Target, a BLUF domain-containing protein from Stenotrophomonas: MPLHALVYASQMAADLPAGRLEGLVQDAARFNQLAGVTGLLLFDGERFLQYLEGPEQGVHAAYGRVLAASSHVDILQLARGLVGTRLCPFWSMTRVDTERRDLGKVATADWNSFVRRGTAVRPTAVDHLDGIVARHRQQMRTPG

Starting design, a 75-residue minibinder: SIRELARRLHRKYAPYVLLVENEEGIFLFAFKGGLDYIVIHPDGSVEVIAENPENREVLEELLREIEEALEEEAQ

Structure prediction before any mutation:
């Protein structure tokens, strides 16, 4: 079964209470687990960037929930396509708090192919995500 | 089988739901409007999230058909 990926950016709704974000992530993780979807959600205090991967209908359903949610405004799909293997097989959904600059770099990176270039020179969006995933895995495995 | 049931009901309710089968044999009916869903687990148990009143009539009808069909298979 081919894997699909989708990435979007959005603004957090101005009226979303701070405590609601954790519950939103937990609900998304549960849904994604049921749908066979893995991914991560970048948050810089104001904006979201989410990467989703899995079966086509699972990704489609997960994105449909984002479009229906009141937590996101100004949703912009950055890329959609087939991927050969999962980038984030470790989480149905995990939140990664980032600096504004770092979210911006990922949002404006090369999404035209879900391809690693594997170098620090002109990294692709997938190269940026690989770095974020690796750092987040290390932090989750090493408390403190 | 639960797979045949899920595919049959998906064909009937296709305007309202997406059907997702995951690797664990879970069948997820995700409502196209809002955040609602119905899940059939491999053991035949059913999980429901019903928060959008616009889906209520269709969701209750689909759930009733799932439960009736699962009861018939258990006999």
């Amino acid at each position: 079964m081919p894997l699909h990926a989708l990435v979007y950016a959005s603004q957090m709704a101005a009226d979303l209470p701070a405590g609601r974000l954790e519950g939103l992530v937990q609900d998304a993780a549960r849904f994604n687990q049921l749908a066979g979807v893995t991914g991560l959600l970048l948050f810089d205090g104001e904006r979201f960037l989410q990467y989703l991967e899995g079966p086509e209908q699972g990704v489609h359903a997960a994105y449909g929930r984002v479009l229906a949610a009141s937590s996101h405004v100004d949703i912009l799909q950055l890329a959609r396509g087939l991927v050969g293997t999962r980038l984030c097989p470790f989480w149905s959904m995990t939140r990664v708090d980032t600096e504004r600059r770092d979210l911006g770099k990922v949002a404006t990176a090369d999404w035209n192919s879900f391809v690693r270039r594997g170098t620090a020179v002109r990294p692709t969006a997938v190269d940026h995500l690989d770095g974020i995933v690796a750092r987040h895995r290390q932090q989750m495995r090493t408390p403190g | 089988s639960i797979r045949e049931l899920a595919r049959r009901l998906h064909r009937k309710y296709a305007p309202y739901v997406l059907l997702v089968e995951n690797e664990e044999g879970i069948f997820l009916f995700a409502f196209k409007g809002g955040l609602d869903y119905i899940v059939i687990h491999p053991d035949g148990s059913v999980e429901v999230i019903a928060e959008n009143p616009e889906n209520r009539e269709v969701l209750e009808e689909l759930l009733r058909e799932i439960e009736e069909a699962l009861e018939e298979e258990a006999q």

The site on the target is mostly helical. One stretch presents Arg30, Phe31, Gln33, Leu34 and Ala35, another presents Gln57, Gly58, His60, Ala61, Arg65 and Ala68, and loops add Gly36, Pro55 and Arg86. The binder meets this surface mainly with its strands. Every structure and binding outcome here comes from computation, with no experimental measurement behind it. All changes are made in the binder, and each trial builds on the running best, initially the starting design.

Trial 1 puts tryptophan in place of Leu35, in a loop, and isoleucine in place of Val39, on strand 3. Predicted target engagement is reduced. In the running best, Leu35 lies against target Arg65 and hydrogen-bonds to it through the backbone, while Val39 rests on target Leu34. The variant cannot be placed reliably on the target. Both side chains grow, so crowding is plausible, but neither change can be singled out.

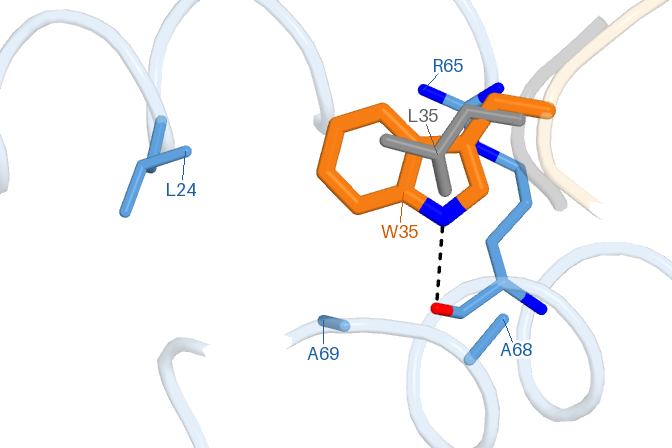
Tryptophan (orange) in place of binder Leu35 (gray), with target Leu24, Arg65, Ala68 and Ala69 (blue). In every panel, a dashed line is a polar contact in that particular model; some don't hold up in repeat predictions, and the text doesn't count them.

Bearing threonine in place of Ile26, on strand 2, the binder of trial 2 is predicted to bind with about unchanged strength. Isoleucine sits against target Leu34, which the smaller, more polar threonine only grazes. That hydrophobic contact appears dispensable, but the change is not kept.

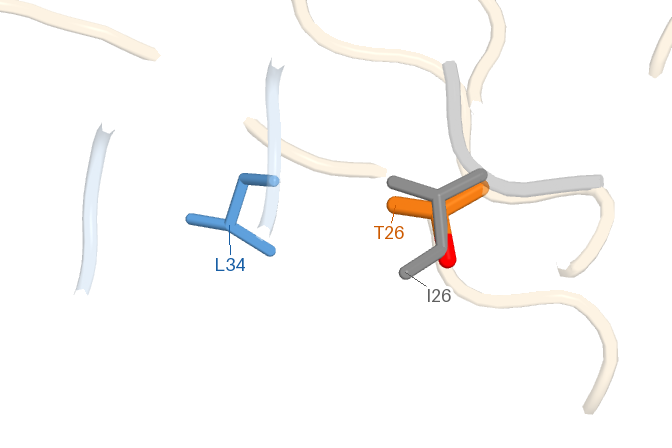
Threonine in place of binder Ile26, with target Leu34.

Should the binder carry proline in place of Leu35 and glutamate in place of Arg56, as in trial 3, its affinity is expected to hold steady. Proline gives up the loop's backbone hydrogen bond to target Arg65 and most of the packing there. Binder position 56, on helix 2, has no lasting target contact with either residue. Leucine's hold on Arg65 thus seems inessential, and the starting design stays.

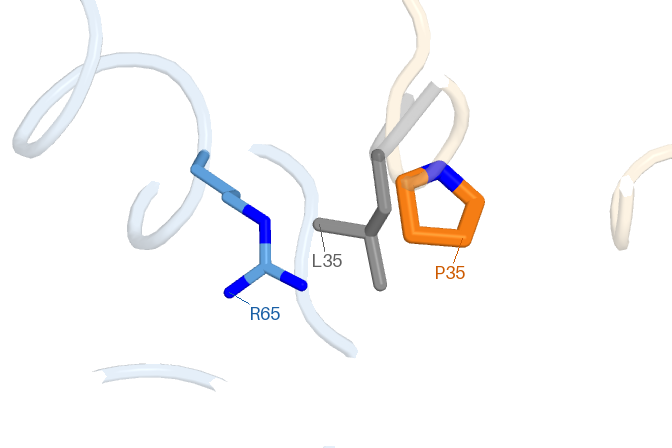
Proline in place of binder Leu35, with target Arg65.

In trial 4, the computed affinity conferred by tyrosine in place of Val39 trails that of the running best by a wide margin. The compact valine fits against target Leu34, whereas the variant has no dependable bound arrangement. Since the change is made alone, it suggests that this part of strand 3 lies too close to the target to house an aromatic ring.

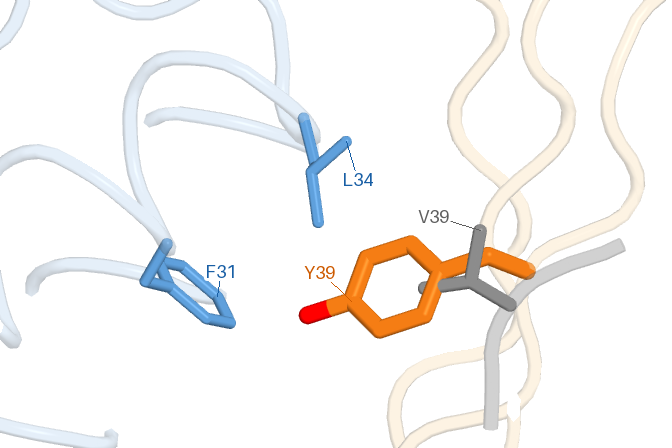
Tyrosine in place of binder Val39, with target Phe31 and Leu34.

Trial 5 introduces asparagine in place of Leu18 and valine in place of Leu28, and the modelled effect on binding is neutral. On strand 1, Leu18 covers target His60 and Ala61, while asparagine only brushes His60. On strand 2, Leu28 spans target Phe31, Leu34 and Ala35, while the shorter valine reaches Leu34 alone. The contacts do not explain why the lost packing costs so little. Neither change is kept.

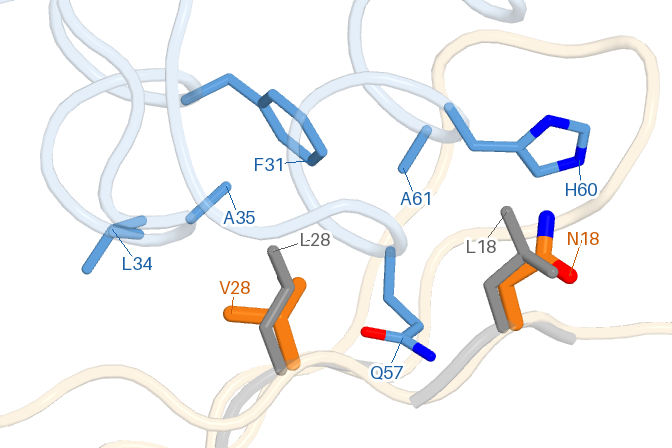
Valine in place of binder Leu28 and asparagine in place of Leu18, with target Phe31, Leu34, Ala35, Gln57, His60 and Ala61.

Relative to the running best, asparagine in place of Leu28 and phenylalanine in place of Leu35 make the design in trial 6 a far poorer predicted binder. No reliable complex remains to replace the leucines' contacts with target Phe31, Leu34, Ala35 and Arg65. A polar amide probably suits the hydrophobic patch less well than valine does, although the ring in the loop could also be responsible.

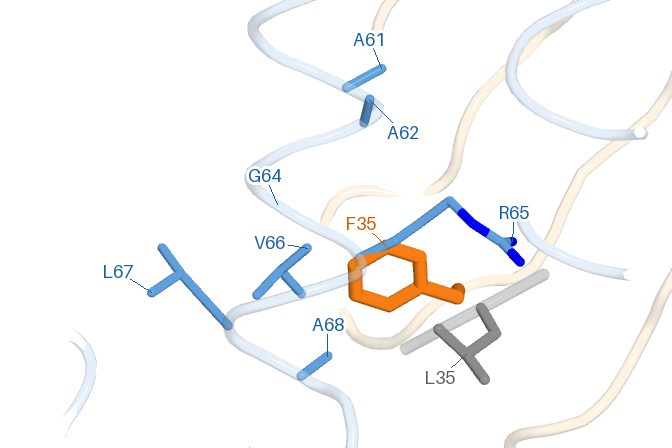
Phenylalanine in place of binder Leu35, laid onto the earlier design's pose, with target residues including Ala61, Arg65 and Ala68.

Trial 7 puts arginine in place of Tyr37, on strand 3, and alanine in place of Glu47, on strand 4. Predicted engagement is greatly reduced. Tyr37 ordinarily lies over target Phe31 and Leu34, and Glu47 forms a salt bridge with target Arg30. The variant's placement is uncertain. Together the changes remove an aromatic surface and make the binder more positive near the target's arginines, and either effect could account for the loss.

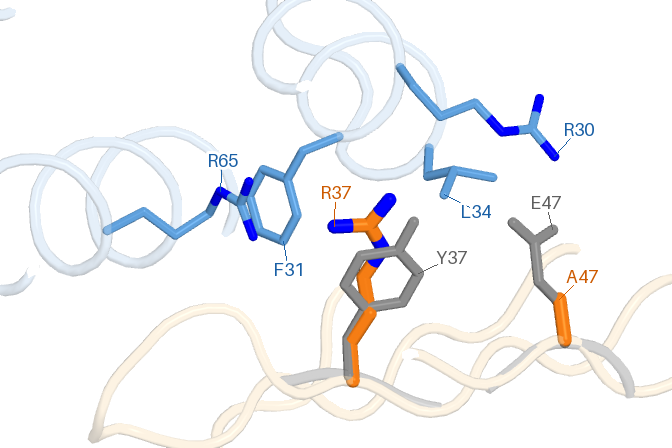
Arginine in place of binder Tyr37 and alanine in place of Glu47, laid onto the earlier design's pose, with target Arg30, Phe31, Leu34 and Arg65.

Bearing threonine in place of Leu18 and aspartate in place of Asn52, the binder of trial 8 is predicted to bind more strongly. Leucine's packing against target His60 and Ala61 gives way to light contact with these two and Gln57. Binder position 52, in a loop, makes no steady contact before or after. A small polar residue may suit this partly polar surface, or the added negative charge may help, but the contacts do not settle it. Both changes are carried forward.

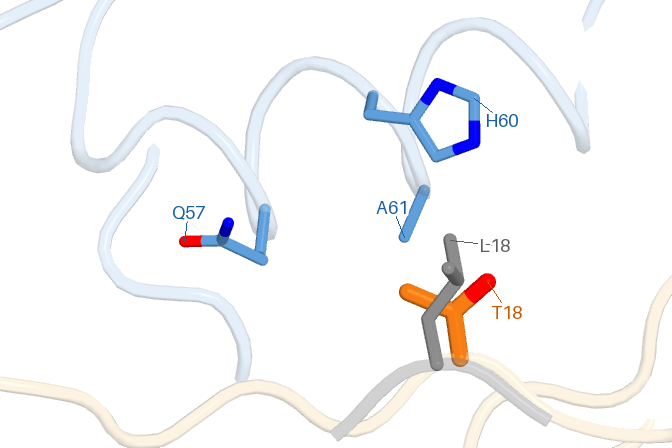
Threonine in place of binder Leu18, with target Gln57, His60 and Ala61.

Should the binder carry leucine in place of Ile2 and arginine in place of His41, as in trial 9, its affinity is expected to stay level. Position 2, on helix 1, does not engage the target in either form. On strand 3, His41 skims target Arg30 and Leu34, and arginine brings a like charge close to Arg30. Any repulsion seems small, perhaps because both side chains are flexible. The running best stands.

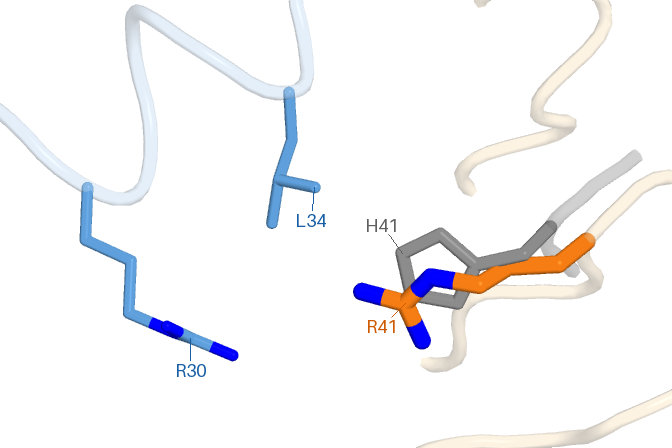
Arginine in place of binder His41, with target Arg30 and Leu34.

In trial 10, the computed affinity conferred by phenylalanine in place of both Leu28 and Leu35 falls far short of the running best's. The leucines meet the target's Phe31 patch and Arg65, respectively, but with two rings no trustworthy complex emerges. Excess bulk is a reasonable inference. Phenylalanine at 35 also features in trial 6, though it is never separated from a change at 28.

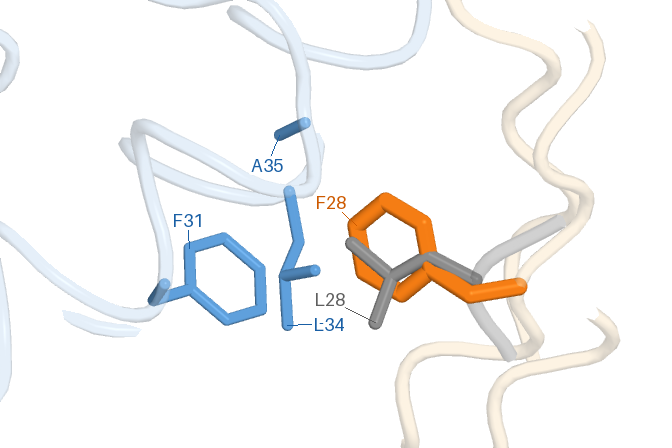
Phenylalanine in place of binder Leu28, with target Phe31, Leu34 and Ala35.

Trial 11 introduces histidine in place of Leu19, on strand 1, and threonine in place of Glu47, with an unfavorable modelled effect on binding. Position 19 only grazes target Gln57 in either form. Threonine, short and uncharged, loses the salt bridge to target Arg30, while binder Thr18 gains packing against target Ala61. The missing charge pair is the likelier cause, though it is not isolated.

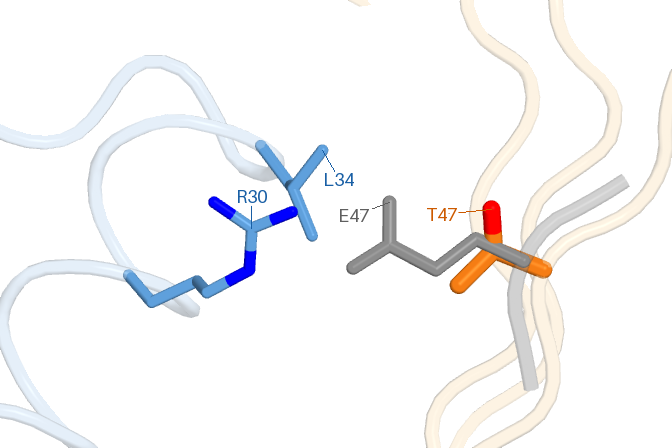
Threonine in place of binder Glu47, with target Arg30 and Leu34.

Relative to the running best, isoleucine in place of Leu35 and aspartate in place of Glu47 yield a poorer predicted binder in trial 12. Isoleucine loses contact with target Arg65, and aspartate with target Arg30. New hydrogen bonds, from binder Asn22 to the backbone of target Gln33 and from the backbone of binder Gly34 to Arg65, do not compensate. Aspartate keeps the charge but is one methylene shorter, so the salt bridge probably depends on reach.

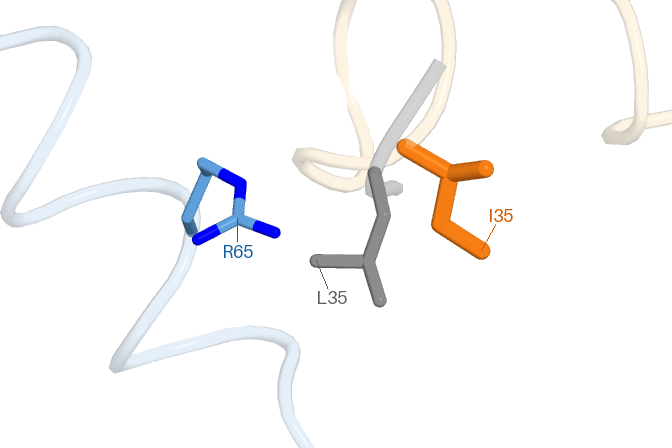
Isoleucine in place of binder Leu35, with target Arg65.

Trial 13 puts threonine in place of Ile26 and methionine in place of His41. Predicted engagement improves. Threonine trades packing against target Leu34 for a hydrogen bond to its backbone, and the flexible, nonpolar methionine settles against that leucine, which histidine only skims. Binder Asn22 also gains a hydrogen bond to the backbone of target Gln33. Threonine alone is neutral in trial 2, which hints at methionine or the combination, but that comparison uses an earlier design. Both changes are carried forward.

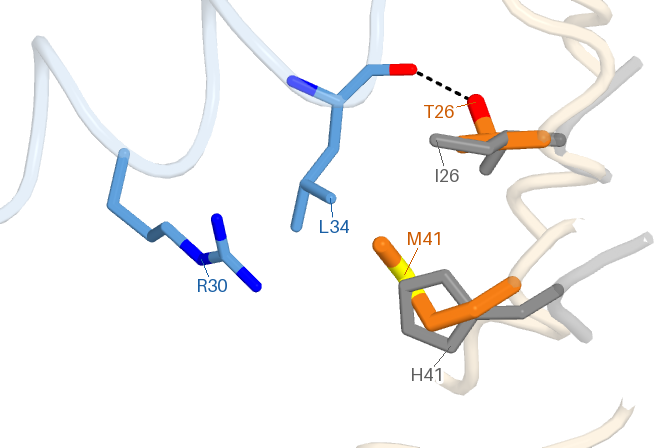
Methionine in place of binder His41 and threonine in place of Ile26, with target Arg30 and Leu34.

Should the binder carry arginine in place of Glu60 and glycine in place of Ala69, as in trial 14, its affinity is expected to remain about the same. Both positions lie on helix 2 and lack lasting target contact before and after, which presumably explains why even a charge reversal matters little. Neither change is kept.

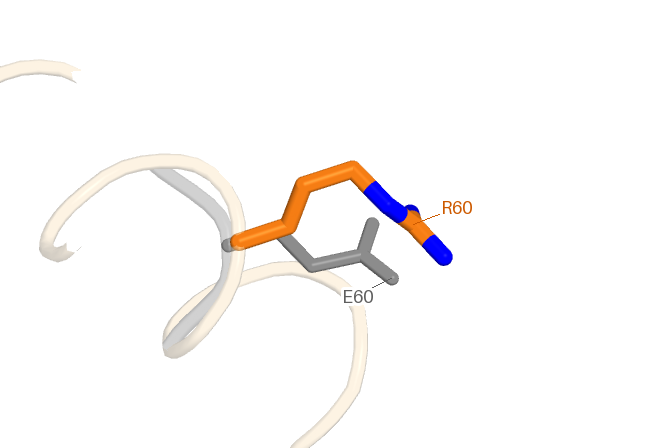
Arginine in place of binder Glu60, with no target residue near enough to draw.

In trial 15, the computed affinity conferred by leucine in place of Val20 and glutamine in place of Glu21, both on strand 1, trails that of the running best. Leucine keeps valine's contacts with target Ala35, Gln57 and Gly58, and the faint contact of position 21 shifts from target Pro55 to Leu34. Elsewhere, binder Glu23 loses a salt bridge with target Arg86, and binder Met41 no longer packs against Leu34. The larger leucine may displace the sheet, although the lost negative charge could also matter.

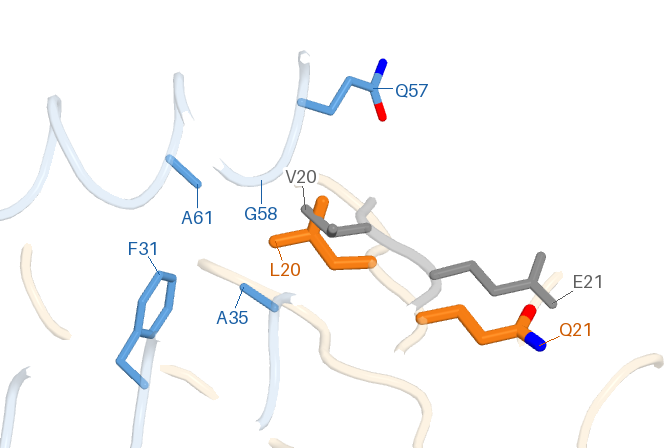
Leucine in place of binder Val20 and glutamine in place of Glu21, with target Phe31, Ala35, Gln57, Gly58 and Ala61.

Trial 16 introduces methionine in place of Asn22 and phenylalanine in place of Glu47, and the modelled effect on binding is strongly unfavorable. From strand 1, Asn22 hydrogen-bonds to the backbone of target Gln33 and Leu34 and rests against the latter, while Glu47 pairs with target Arg30. Neither nonpolar replacement can supply those polar interactions, which may be why the variant finds no dependable position. Their separate costs are unknown.

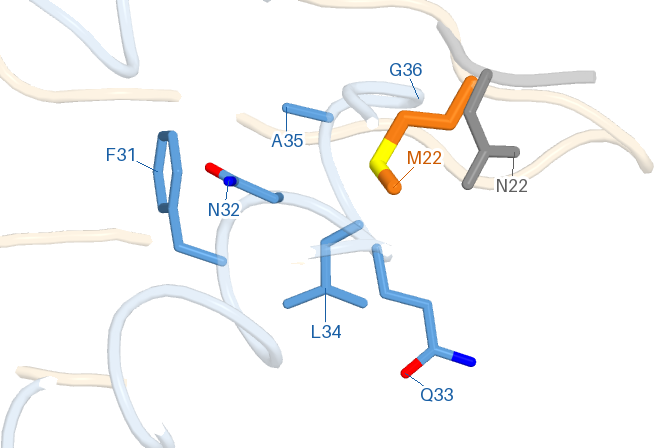
Methionine in place of binder Asn22, laid onto the earlier design's pose, with target Phe31 through Gly36.

Relative to the running best, methionine in place of Tyr37 makes the design in trial 17 a far poorer predicted binder. Tyrosine covers target Phe31 and Leu34, and without it the complex cannot be modelled with confidence. Unlike trial 7, this trial isolates the position. Hydrophobicity alone appears insufficient, and the broad, rigid ring probably provides a fit that flexible chains cannot.

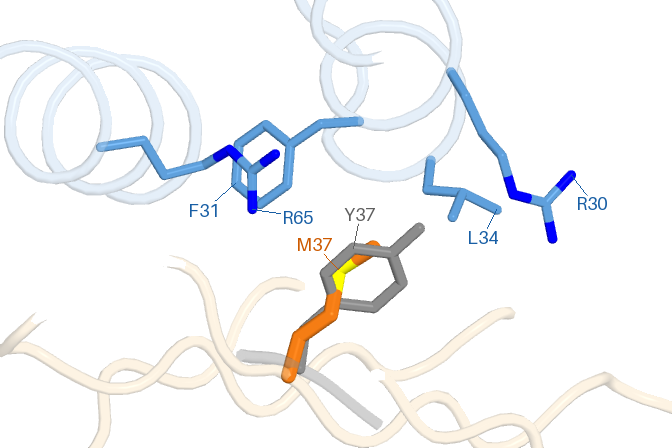
Methionine in place of binder Tyr37, with target Arg30, Phe31, Leu34 and Arg65.

Trial 18 puts alanine in place of Val39. Predicted engagement improves, and the change is kept. Alanine still packs against target Leu34, although binder Thr26 loses its hydrogen bond to that residue's backbone. No new contact explains the gain. A methyl group may simply let Leu34 sit more comfortably against the sheet, a reading consistent with the losses for tyrosine and, in a paired change, isoleucine.

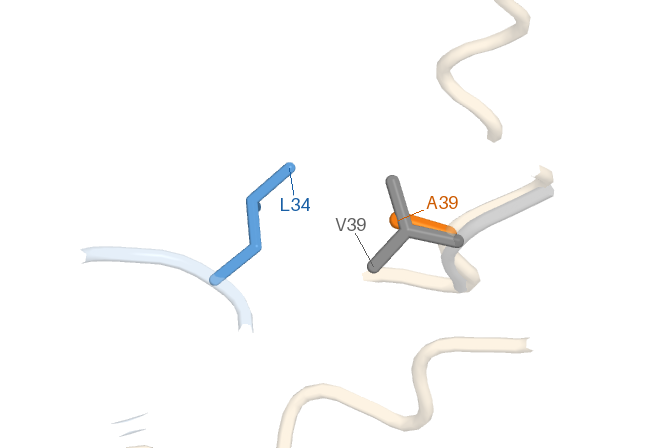
Alanine in place of binder Val39, with target Leu34.

The overall best design carries Thr18, Thr26, Ala39, Met41 and Asp52. Its interface is modelled with confidence, and it is predicted to bind far better than the starting design.

Final design: SIRELARRLHRKYAPYVTLVENEEGTFLFAFKGGLDYIAIMPDGSVEVIAEDPENREVLEELLREIEEALEEEAQ

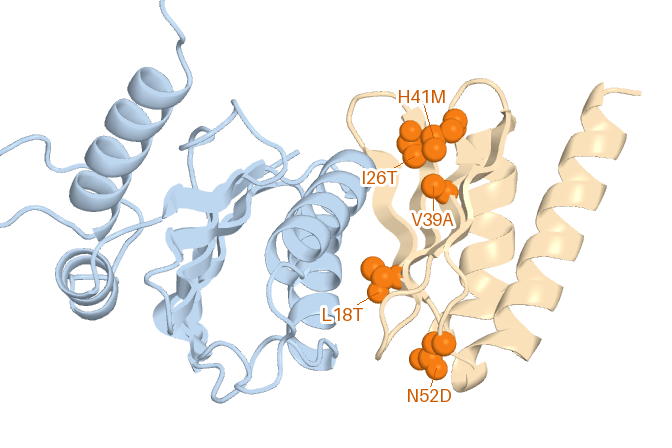
The whole final complex, with the target in pale blue, the binder in pale orange and the side chains that differ from the start as orange spheres.

The predictions favor a binder that surrounds target Phe31 and Leu34 with closely fitted side chains. On the binder, this means an aromatic ring at 37, a very small residue at 39, and aliphatic support from Leu28 and Ala30, with Val20 against target Ala35, Gln57 and Gly58. Methionine at 41 with threonine at 26, and threonine at 18 with aspartate at 52, are favored as pairs. Polar contacts border this core: binder Asn22 offers an amide to the target backbone, and binder Glu23 and Glu47 offer long acidic side chains to target Arg86 and Arg30, respectively. Binder Leu35 meets target Arg65, although proline is tolerated there.

The predictions most clearly disfavor bulk at binder position 39 and loss of the ring at 37. On the weaker evidence of paired changes, they also advise against shortening or neutralizing Glu47, making position 22 nonpolar, enlarging Val20, placing a polar or aromatic residue at 28, or placing an aromatic residue or isoleucine at 35.